Engineer: The surface this antibody Fv covers is mostly helical, rich in small alanines and serines, with a strand patch alongside. The target is a DUF4936 family protein from Niveibacterium. Structures and binding outcomes here are all computed; no experiment stands behind them. Residues are numbered sequentially along each chain, and H: and L: mark the binder's heavy and light chains.
Target sequence: MSHLYIYYRIRPGTHETASVLAHAMLASLAQYAGHGRLMRRADDAETWMEVYEDVRSAPALLAAREHAVSSSGFAELIVGGAMHVEHFLPLEAQACA
Starting binder: VH: QVQLVQSGAEVKKPGSSVKVSCKASGGTFSKNLISWVRQAPGQGLEWMGWILSNFGLLNYAQKFQGRVIITADESSNTAYMELNSLKSEDTAVYYCAKHGFYLSSPDSPELIVWLAIWGQGTMVTVSS VL: DIVLTQTPLSLPVSLGDQASISCRSSQSLLDDNGNNNLHWYLQKPGQSPKLLIYKASDRASGVPDRFSGSGSGTDFTLKISRVEAEDLGVYFCSQTSSTMQFTFGAGTKLELK

Predicted complex (target, then binder):
């Protein structure tokens, strides 16, 4: 299963609005993943990360998320509008004896 | 203080649709998370879905997926809930409610959400 | 799915009594910052529900201090130290999931003996 990690820096003074929008986007995208969560970097409270685990189709989730970002104006709350996408697969030797 | 005023009671036949309105008044109204909740006579509360009005973000309860349509009109500060293919068991009072929220700290993305302000309710009766 | 179980479903009281209502969750409602996603509503006869307690123990604006919420994780309690006539009605506990979906307990009817 794919996992997607999407991180960005929040503009100063927008934390409340950004939290509401990010949680609403995660909730509206819940059907594309087994688990969704919002986190912050431990040593930089301005850097947040959306975590989507057990993603059935990464292209479908990313397309839906792009529409949500566009319609909500979320990029206006982010430094430079820059969002970084990391796409991971499990690094495990599945023991299917 | 924000108040939510809903449209009046409706009597509907089975198989028809109903559209209930919820207008926010009093104060500046932006980034409105509005939920719809229903209550059948003598029964408990059942959440149907929410909309973030300015942004078209939606979440529906699975029970109502495919039958409920929640919309909003930013210019009138009004949310709408439409329920299709009505049955007698859809007879209920339908409430809109505005979310309240809490951030665990100024720097935290963790969000807690509840239903802070409720409309007066709209009785929808489905009968032959 | 998270199930909220309220007990009792009906609570007959006399005015001036202490009342206690339980809400038990099938899963922990404690978030990573130590906050509980459990809320209480009061629906007085003929009225819409109104927020009473949020985050398990915080009183909403205008709620008298005779109302107190307690508990954490899976077991929560709402107490009324001295019941007044205006307190009669149905009490609902509620939780909100990480995907912002709401569920409610079945309700506890507080009524006169």
């Amino acid at each position: 299963m794919s996992h997607l990690y999407i991180y960005y820096r929040i503009r100063p003074g927008t934390h409340e609005t950004a939290s509401v929008l990010a949680h609403a986007m995660l909730a509206s995208l819940a059907q594309y993943a087994g688990h969704g969560r919002l986190m912050r970097r431990a040593d930089d409270a301005e850097t947040w990360m959306e975590v989507y685990e057990d993603v059935r189709s990464a292209p479908a989730l990313l397309a839906a998320r792009e529409h949500a970002v566009s319609s909500s104006g979320f990029a206006e709350l982010i430094v430079g509008g820059a969002m970084h996408v990391e796409h991971f697969l499990p690094l495990e030797a599945q023991a299917c004896a | 203080q924000v108040q939510l005023v809903q449209s009046g009671a409706e009597v509907k036949k089975p198989g028809s649709s109903v559209k209930v309105s919820c207008k926010a008044s009093g104060g500046t109204f932006s980034k409105n998370l509005i939920s719809w909740v229903r209550q059948a006579p003598g029964q408990g509360l059942e959440w149907m879905g929410w909309i973030l009005s300015n942004f078209g973000l939606l979440n529906y309860a699975q029970k109502f997926q495919g039958r409920v349509i929640i919309t909003a009109d930013e210019s009138s500060n009004t949310a709408y809930m439409e329920l299709n293919s009505l049955k007698s068991e859809d007879t209920a009072v339908y409430y809109c409610a505005k979310h309240g929220f809490y951030l665990s700290s100024p720097d935290s993305p963790e969000l807690i959400v509840w239903l802070a302000i409720w409309g007066q309710g709209t009785m929808v009766t489905v009968s032959s | 799915d998270i199930v909220l179980t309220q007990t009792p479903l009906s609570l007959p009281v006399s005015l001036g009594d202490q009342a206690s209502i339980s809400c038990r969750s099938s899963q922990s409602l404690l978030d990573d910052n130590g906050n509980n996603n459990l809320h209480w509503y009061l629906q007085k006869p003929g009225q819409s529900p109104k927020l009473l307690i949020y985050k398990a123990s915080d009183r909403a604006s205008g709620v008298p201090d005779r109302f107190s919420g307690s508990g954490s994780g899976t077991d929560f309690t709402l107490k009324i130290s001295r019941v007044e006539a205006e307190d009669l009605g149905v009490y609902f506990c509620s939780q909100t999931s990480s995907t912002m979906q709401f569920t409610f307990g079945a309700g506890t009817k507080l009524e006169l003996k």

Engineer: The first variant carries three heavy-chain edits: H:F55Y in CDR-H2, with H:L103V and H:D107L in CDR-H3. Do they help, hurt, or leave binding neutral?

Analyst: They are predicted to help, so all three enter the baseline. H:Phe55 sits against the target's Leu21, Ser71 and Ser72; H:Tyr55 keeps Leu21, Ser72 and the backbone hydrogen bond to Ser71. H:Val103 stays on Glu16, as H:Leu103 did. H:Asp107 lies against Ala45, near the like-charged Glu46, while H:Leu107 keeps Ala45 and adds a backbone hydrogen bond to Arg40. Losing that repulsion may contribute, but the edits aren't separated.

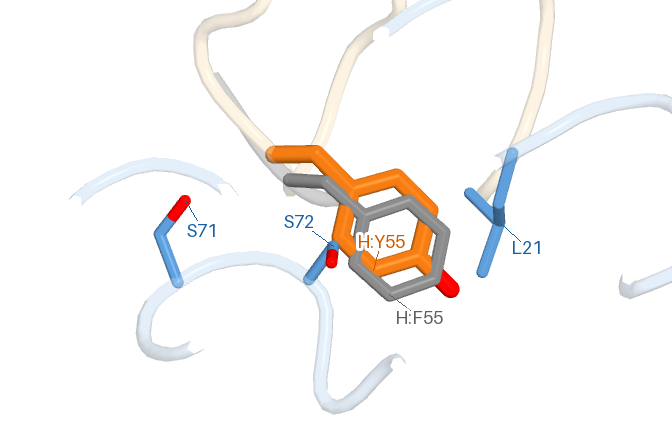
H:F55Y beside the target's Leu21, Ser71 and Ser72, with the old side chain gray, the new one orange and target residues blue. The close-ups each come from a single predicted structure, whose polar contacts are dashed; some don't hold up in repeat predictions, and the text doesn't count them.

Engineer: Next, H:W50V and H:Y55T in CDR-H2, with H:F101K in CDR-H3. What consequence do they have for binding?

Analyst: Binding becomes far weaker in the prediction, and the baseline stands. H:Trp50 covers Ala24 and Ala27, H:Tyr55 covers Leu21 and Ser72, and H:Phe101 covers Glu16 and Val20. With all three replaced, the model can't place the binder reliably, so there are no new contacts to read. Losing three aromatic side chains at once is a plausible cause.

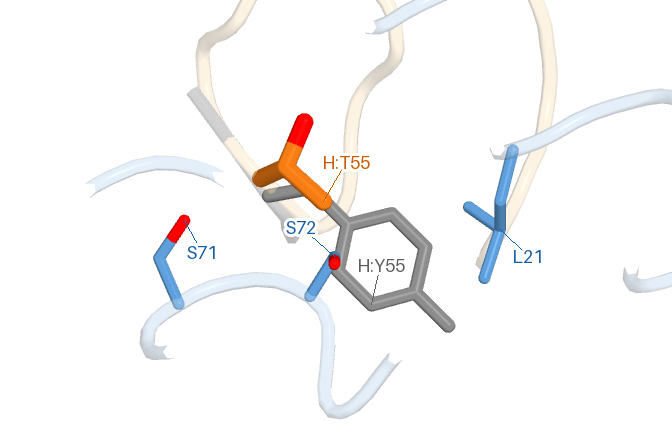
H:Y55T, laid onto the earlier design's pose, near the target's Leu21, Ser71 and Ser72.

Engineer: Weaker or stronger: the binder with H:N59W in CDR-H2 and H:P109V in CDR-H3?

Analyst: Weaker, by prediction, so neither edit is kept. H:Asn59 only grazes Ala27, whereas H:Trp59 rests on Ala27 and Ala30. L:Met100 also reaches Ala24. But H:Val109 loses H:Pro109's backbone hydrogen bond to Ser19 and its contact with Met39, keeping the bond to His23 and the packing on Leu38, Arg40 and Trp48. The losses at 109 may outweigh the gains.

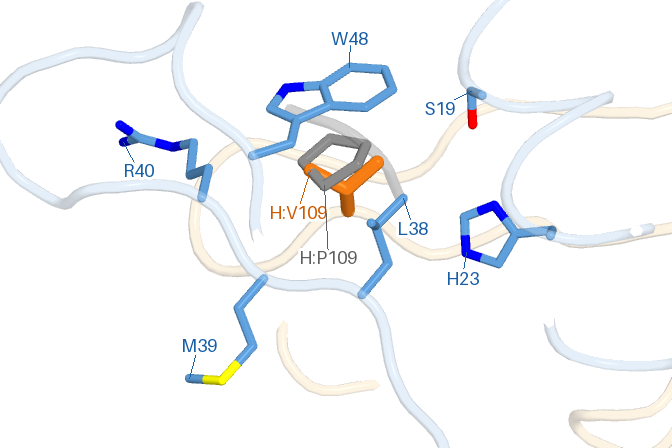
H:P109V near the target's Ser19, His23, Leu38, Met39, Arg40 and Trp48.

Engineer: Rank H:L57I in CDR-H2, plus H:L107Y and H:E110D in CDR-H3, against the baseline. Which binds more strongly?

Analyst: Neither; they look equivalent in the model, and the baseline is unchanged. H:Ile57 makes the same contacts as H:Leu57, with Ala24, Met25 and Ala68. H:Tyr107 stays on Ala45 but gives up the backbone bond to Arg40. H:Glu110 has only marginal contact with Ser19, His23 and Arg37, and H:Asp110 loses Arg37. The salt bridge from L:Asp32 to Arg37 goes too. Those polar contacts may therefore contribute little.

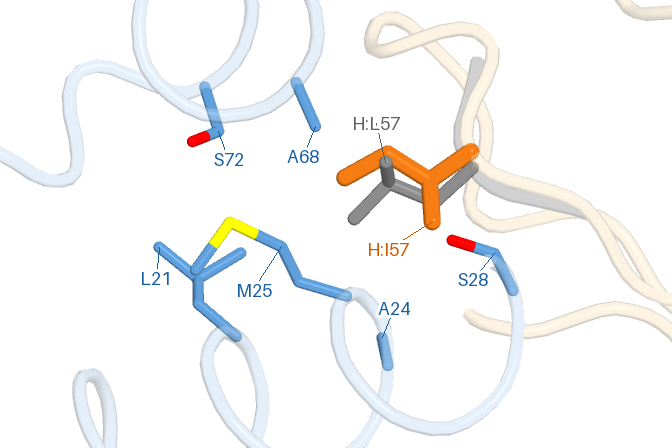
H:L57I with the target's Leu21, Ala24, Met25, Ser28, Ala68 and Ser72.

Engineer: Quick sanity check on H:W50V and H:Y55V in CDR-H2 with H:L111N in CDR-H3: gain, loss, or wash?

Analyst: A large predicted loss; the baseline stays put. H:Trp50 and H:Tyr55 give up their aromatic rings, and H:Leu111, which sits on Val20 and His23, becomes polar. Again the model settles on no dependable arrangement. Reduced hydrophobic cover could explain it, though no single edit can be blamed.

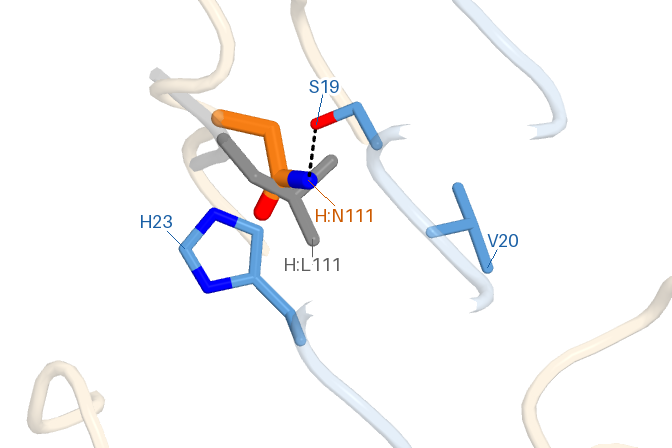
H:L111N near the target's Ser19, Val20 and His23.

Engineer: How do you rate H:L58V in CDR-H2 together with H:L111S in CDR-H3?

Analyst: It hurts, badly, according to the prediction. Neither edit is adopted. H:Leu58 makes only slight contact with Ser28, while H:Leu111 covers Val20 and His23. The variant's placement is unreliable. Serine's small, polar side chain would cover Val20 poorly, which makes H:L111S the likelier culprit, but the pair was not split.

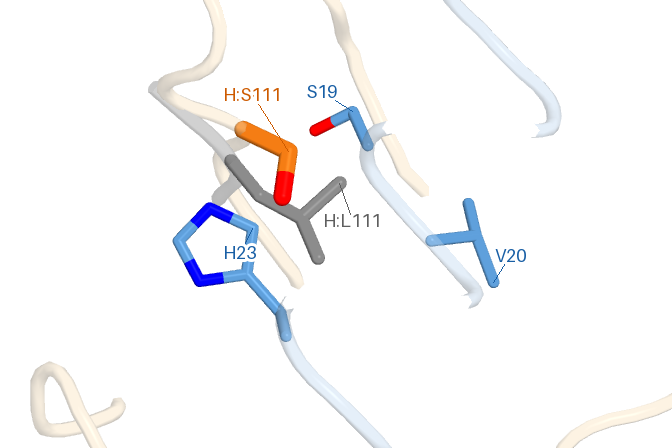
H:L111S near the target's Ser19, Val20 and His23.

Engineer: What does H:L57D in CDR-H2, combined with H:L111I in CDR-H3, do to binding?

Analyst: It is predicted to become much weaker, so the baseline holds. H:Leu57 lies among Ala24, Met25 and Ala68, a hydrophobic setting that suits a negative charge poorly. H:Ile111 stays hydrophobic, so the aspartate is the stronger suspect. With no trustworthy pose, that remains an inference.

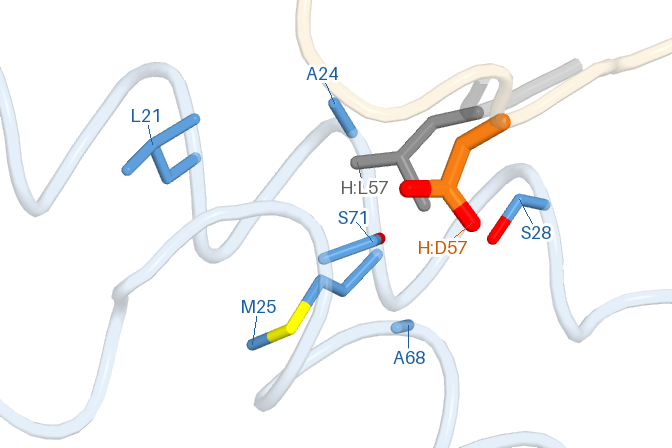
H:L57D, laid onto the earlier design's pose, near the target's Leu21, Ala24, Met25, Ser28, Ala68 and Ser71.

Engineer: Is the binder weaker or stronger with H:L107I in CDR-H3 and L:S98F in CDR-L3?

Analyst: Neither, as far as the model can tell; the baseline carries on without them. H:Ile107 keeps Ala45 but loses the backbone bond to Arg40. L:Ser98 brushes His23 and Gly36, while L:Phe98 settles on Gly36, and L:Met100 gains Ala24. Small gains and losses may cancel.

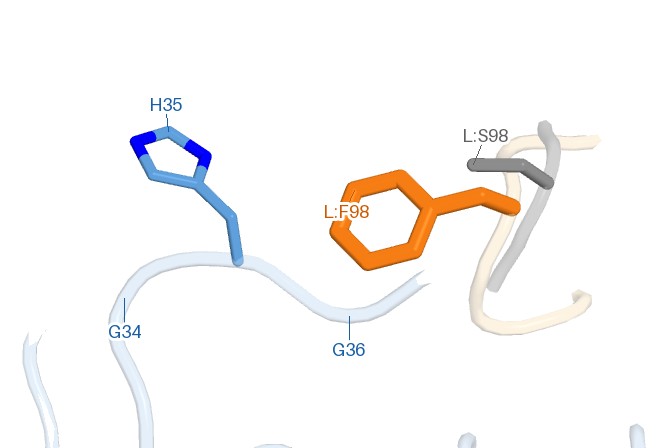
L:S98F near the target's Gly34, His35 and Gly36.

Engineer: Now H:L57I in CDR-H2 returns, this time with H:F101Y in CDR-H3. Which ranks higher, variant or baseline?

Analyst: The variant appears stronger in the prediction, and both edits join the baseline. H:Ile57 again matches H:Leu57's contacts. H:Tyr101 keeps H:Phe101's packing on Glu16 and Val20 and adds a hydrogen bond to Glu16. That bond is the likeliest source of the gain, since the contacts at 57 don't change, but the edits were not tested singly.

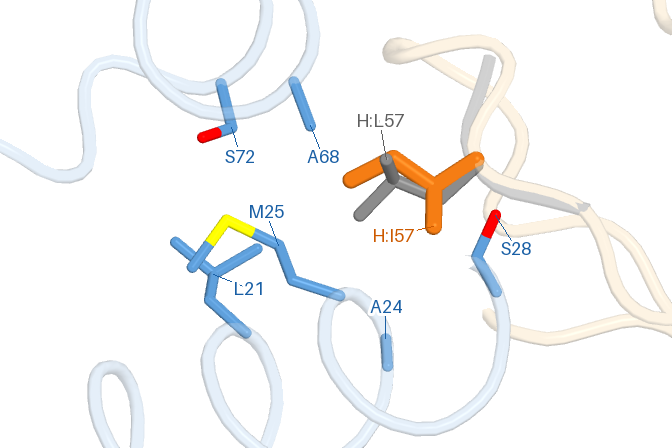
H:L57I with the target's Leu21, Ala24, Met25, Ser28, Ala68 and Ser72.

Engineer: H:L58F and H:N59P, neighbours in CDR-H2: gain, loss, or wash?

Analyst: A heavy loss, the model predicts, and the baseline is kept. H:Leu58 now has a backbone hydrogen bond to Ser28; H:Phe58 has no lasting contact. H:Pro59 does press on Ala27 and Ser28, where H:Asn59 merely skims Ala27, and H:Leu52 reaches Val20. But H:Trp50 loses Ala27 and H:Ile57 loses Ala68. Proline's rigidity may disturb this loop.

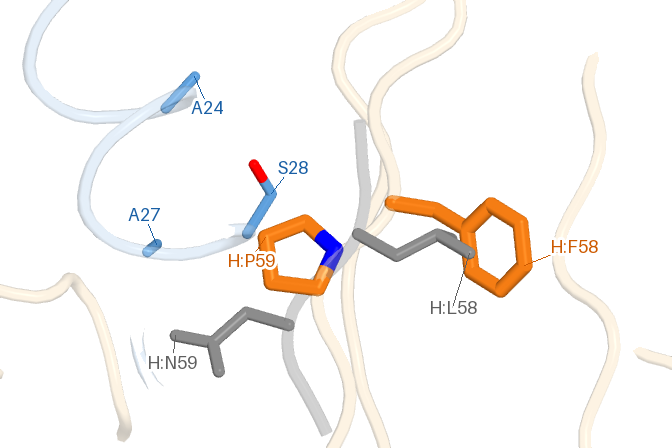
H:L58F and H:N59P near the target's Ala24, Ala27 and Ser28.

Engineer: Does pairing H:Y55N in CDR-H2 with H:Y101S in CDR-H3 help, hurt, or do nothing?

Analyst: It is predicted to hurt severely; the baseline survives intact. H:Tyr55 covers Leu21 and Ser72, and H:Tyr101 covers Glu16 and Val20 while bonding to Glu16. Asparagine and serine are polar but lack the ring, and the binder no longer docks dependably in the model. Polarity alone seems not to replace aromatic bulk.

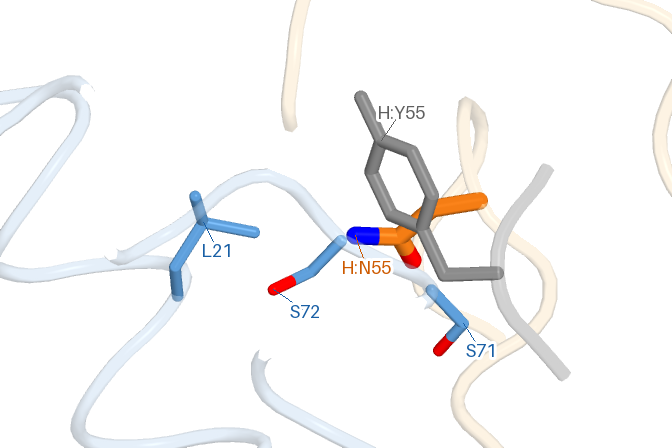
H:Y55N near the target's Leu21, Ser71 and Ser72.

Engineer: What follows for binding from H:L111S in CDR-H3 with L:M100V in CDR-L3?

Analyst: Much weaker binding, by prediction, and no change of baseline. H:Leu111 rests on Val20 and His23, and L:Met100 on His23 and Ala27. Both replacements are smaller, so cover around His23 probably thins, but the model offers no reliable pose to confirm it.

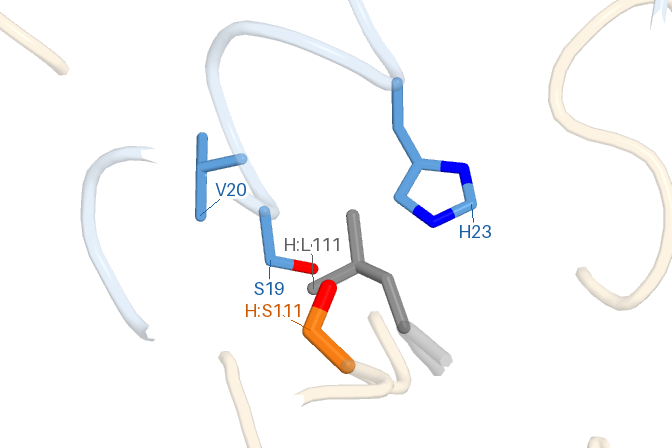
H:L111S, laid onto the earlier design's pose, near the target's Ser19, Val20 and His23.

Engineer: Two adjacent CDR-L3 edits, L:S98N and L:T99Y: is the binder weaker or stronger?

Analyst: Stronger, in the model's estimate, and both are carried forward. L:Ser98 barely meets His23, and L:Asn98 meets nothing steadily. L:Thr99 touches only Ala27, whereas L:Tyr99 covers Ala27, His35 and Gly36, and its side chain hydrogen-bonds to Gly36's backbone. This outweighs the loss of H:Tyr55's backbone bond to Ser71. The contacts point to the tyrosine, though the edits came together.

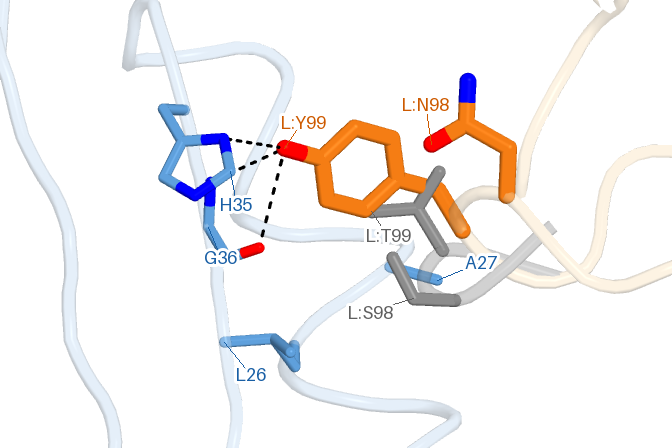
L:S98N and L:T99Y near the target's Leu26, Ala27, His35 and Gly36.

Engineer: Rank H:W50F and H:L58E in CDR-H2, with H:P109S in CDR-H3, against the baseline.

Analyst: The baseline is predicted to bind more strongly, so it remains. H:Phe50 keeps Ala24 and Ala27. H:Glu58 loses the backbone bond to Ser28. H:Ser109 keeps the bond to His23 and contact with Leu38 and Trp48, but trades Arg40 for Met39. Elsewhere, H:Tyr55 regains its backbone bond to Ser71 but loses packing there, H:Asn59 gains Ala27 and Ser28, and H:Ile57 loses Ala68. With such mixed changes, the contacts don't single out a cause.

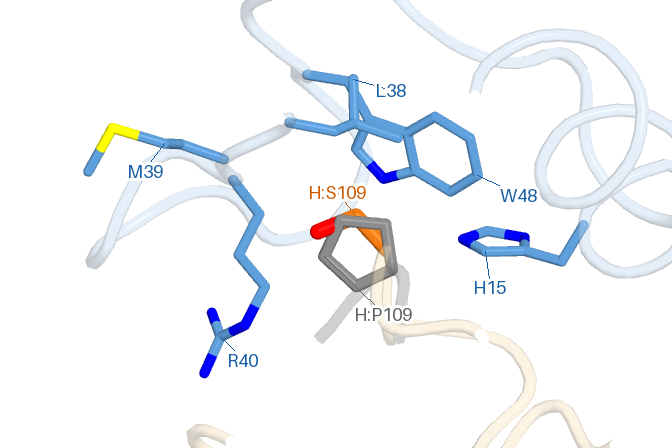
H:P109S near the target's His15, Leu38, Met39, Arg40 and Trp48.

Engineer: Sanity check on H:Y55H in CDR-H2 with H:Y101I in CDR-H3: gain, loss, or wash?

Analyst: A predicted loss, and the baseline is retained. H:His55 keeps Leu21 and Ser72 and has a backbone bond to Ser71, though it no longer packs there. H:Ile101 holds Val20 but loses Glu16 entirely, including the hydrogen bond, which isoleucine's side chain cannot make. That may matter most. H:Leu58's backbone bond to Ser28 also disappears.

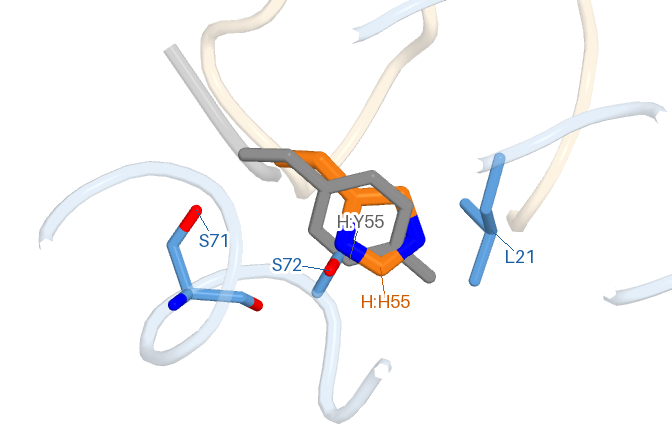
H:Y55H near the target's Leu21, Ser71 and Ser72.

Engineer: And H:S105I in CDR-H3 with L:S57T in CDR-L2: helpful, harmful, or neutral?

Analyst: Very harmful, on the prediction, so the baseline is untouched. The contacts don't explain why: H:Ser105 only grazes His15, L:Ser57 touches nothing steadily, and the variant has no dependable pose.

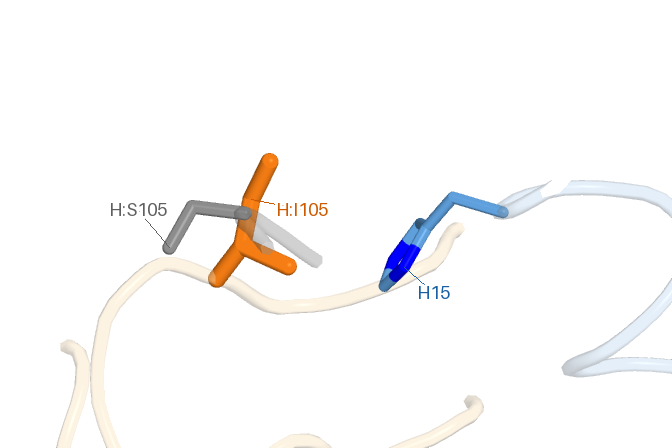
H:S105I, laid onto the earlier design's pose, near the target's His15.

Engineer: Which design is the overall best, then?

Analyst: The baseline after the CDR-L3 pair. It carries H:F55Y, H:L57I, H:F101Y, H:L103V, H:D107L, L:S98N and L:T99Y, and is predicted to bind far better than the start.
Final binder: VH: QVQLVQSGAEVKKPGSSVKVSCKASGGTFSKNLISWVRQAPGQGLEWMGWILSNYGILNYAQKFQGRVIITADESSNTAYMELNSLKSEDTAVYYCAKHGYYVSSPLSPELIVWLAIWGQGTMVTVSS VL: DIVLTQTPLSLPVSLGDQASISCRSSQSLLDDNGNNNLHWYLQKPGQSPKLLIYKASDRASGVPDRFSGSGSGTDFTLKISRVEAEDLGVYFCSQTSNYMQFTFGAGTKLELK

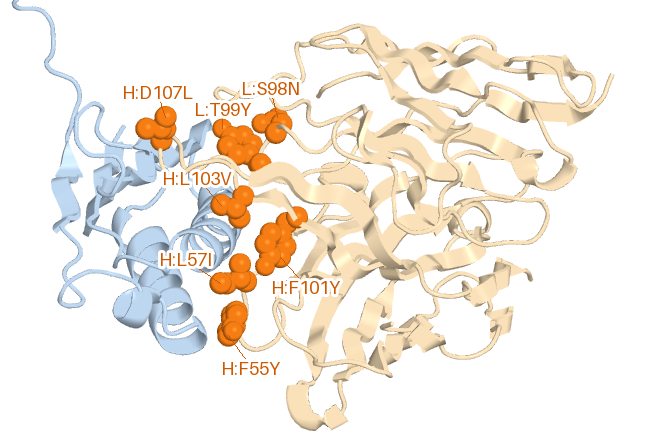
The whole final complex, target pale blue and binder pale orange, with side chains that differ from the start as orange spheres.

Engineer: What does this target want from a binder?

Analyst: The predictions favor a hydrophobic and aromatic face with a few well-placed hydrogen bonds. In CDR-H2, they favor tryptophan at H:50 over Ala24 and Ala27, tyrosine at H:55 over Leu21 and the nearby serines, and leucine or isoleucine at H:57 among Ala24, Met25 and Ala68. Leucine at H:58 is worth keeping; every variant that changes it loses, always in company.

In CDR-H3, tyrosine at H:101 suits Val20 and Glu16 together, proline at H:109 serves the strand patch, and leucine at H:111 covers Val20 and His23. Every variant changing H:111 collapses, even with isoleucine, though never alone. H:107 is more forgiving: leucine, isoleucine and tyrosine look interchangeable there. On the light chain, tyrosine at L:99 reaches Gly36, and L:Met100 is best left alone.

What to avoid is shrinking the aromatics at H:50, H:55 and H:101, putting charge at H:57, or placing small polar residues at H:111. Because most edits arrived in groups, these are leanings of a model, not settled rules.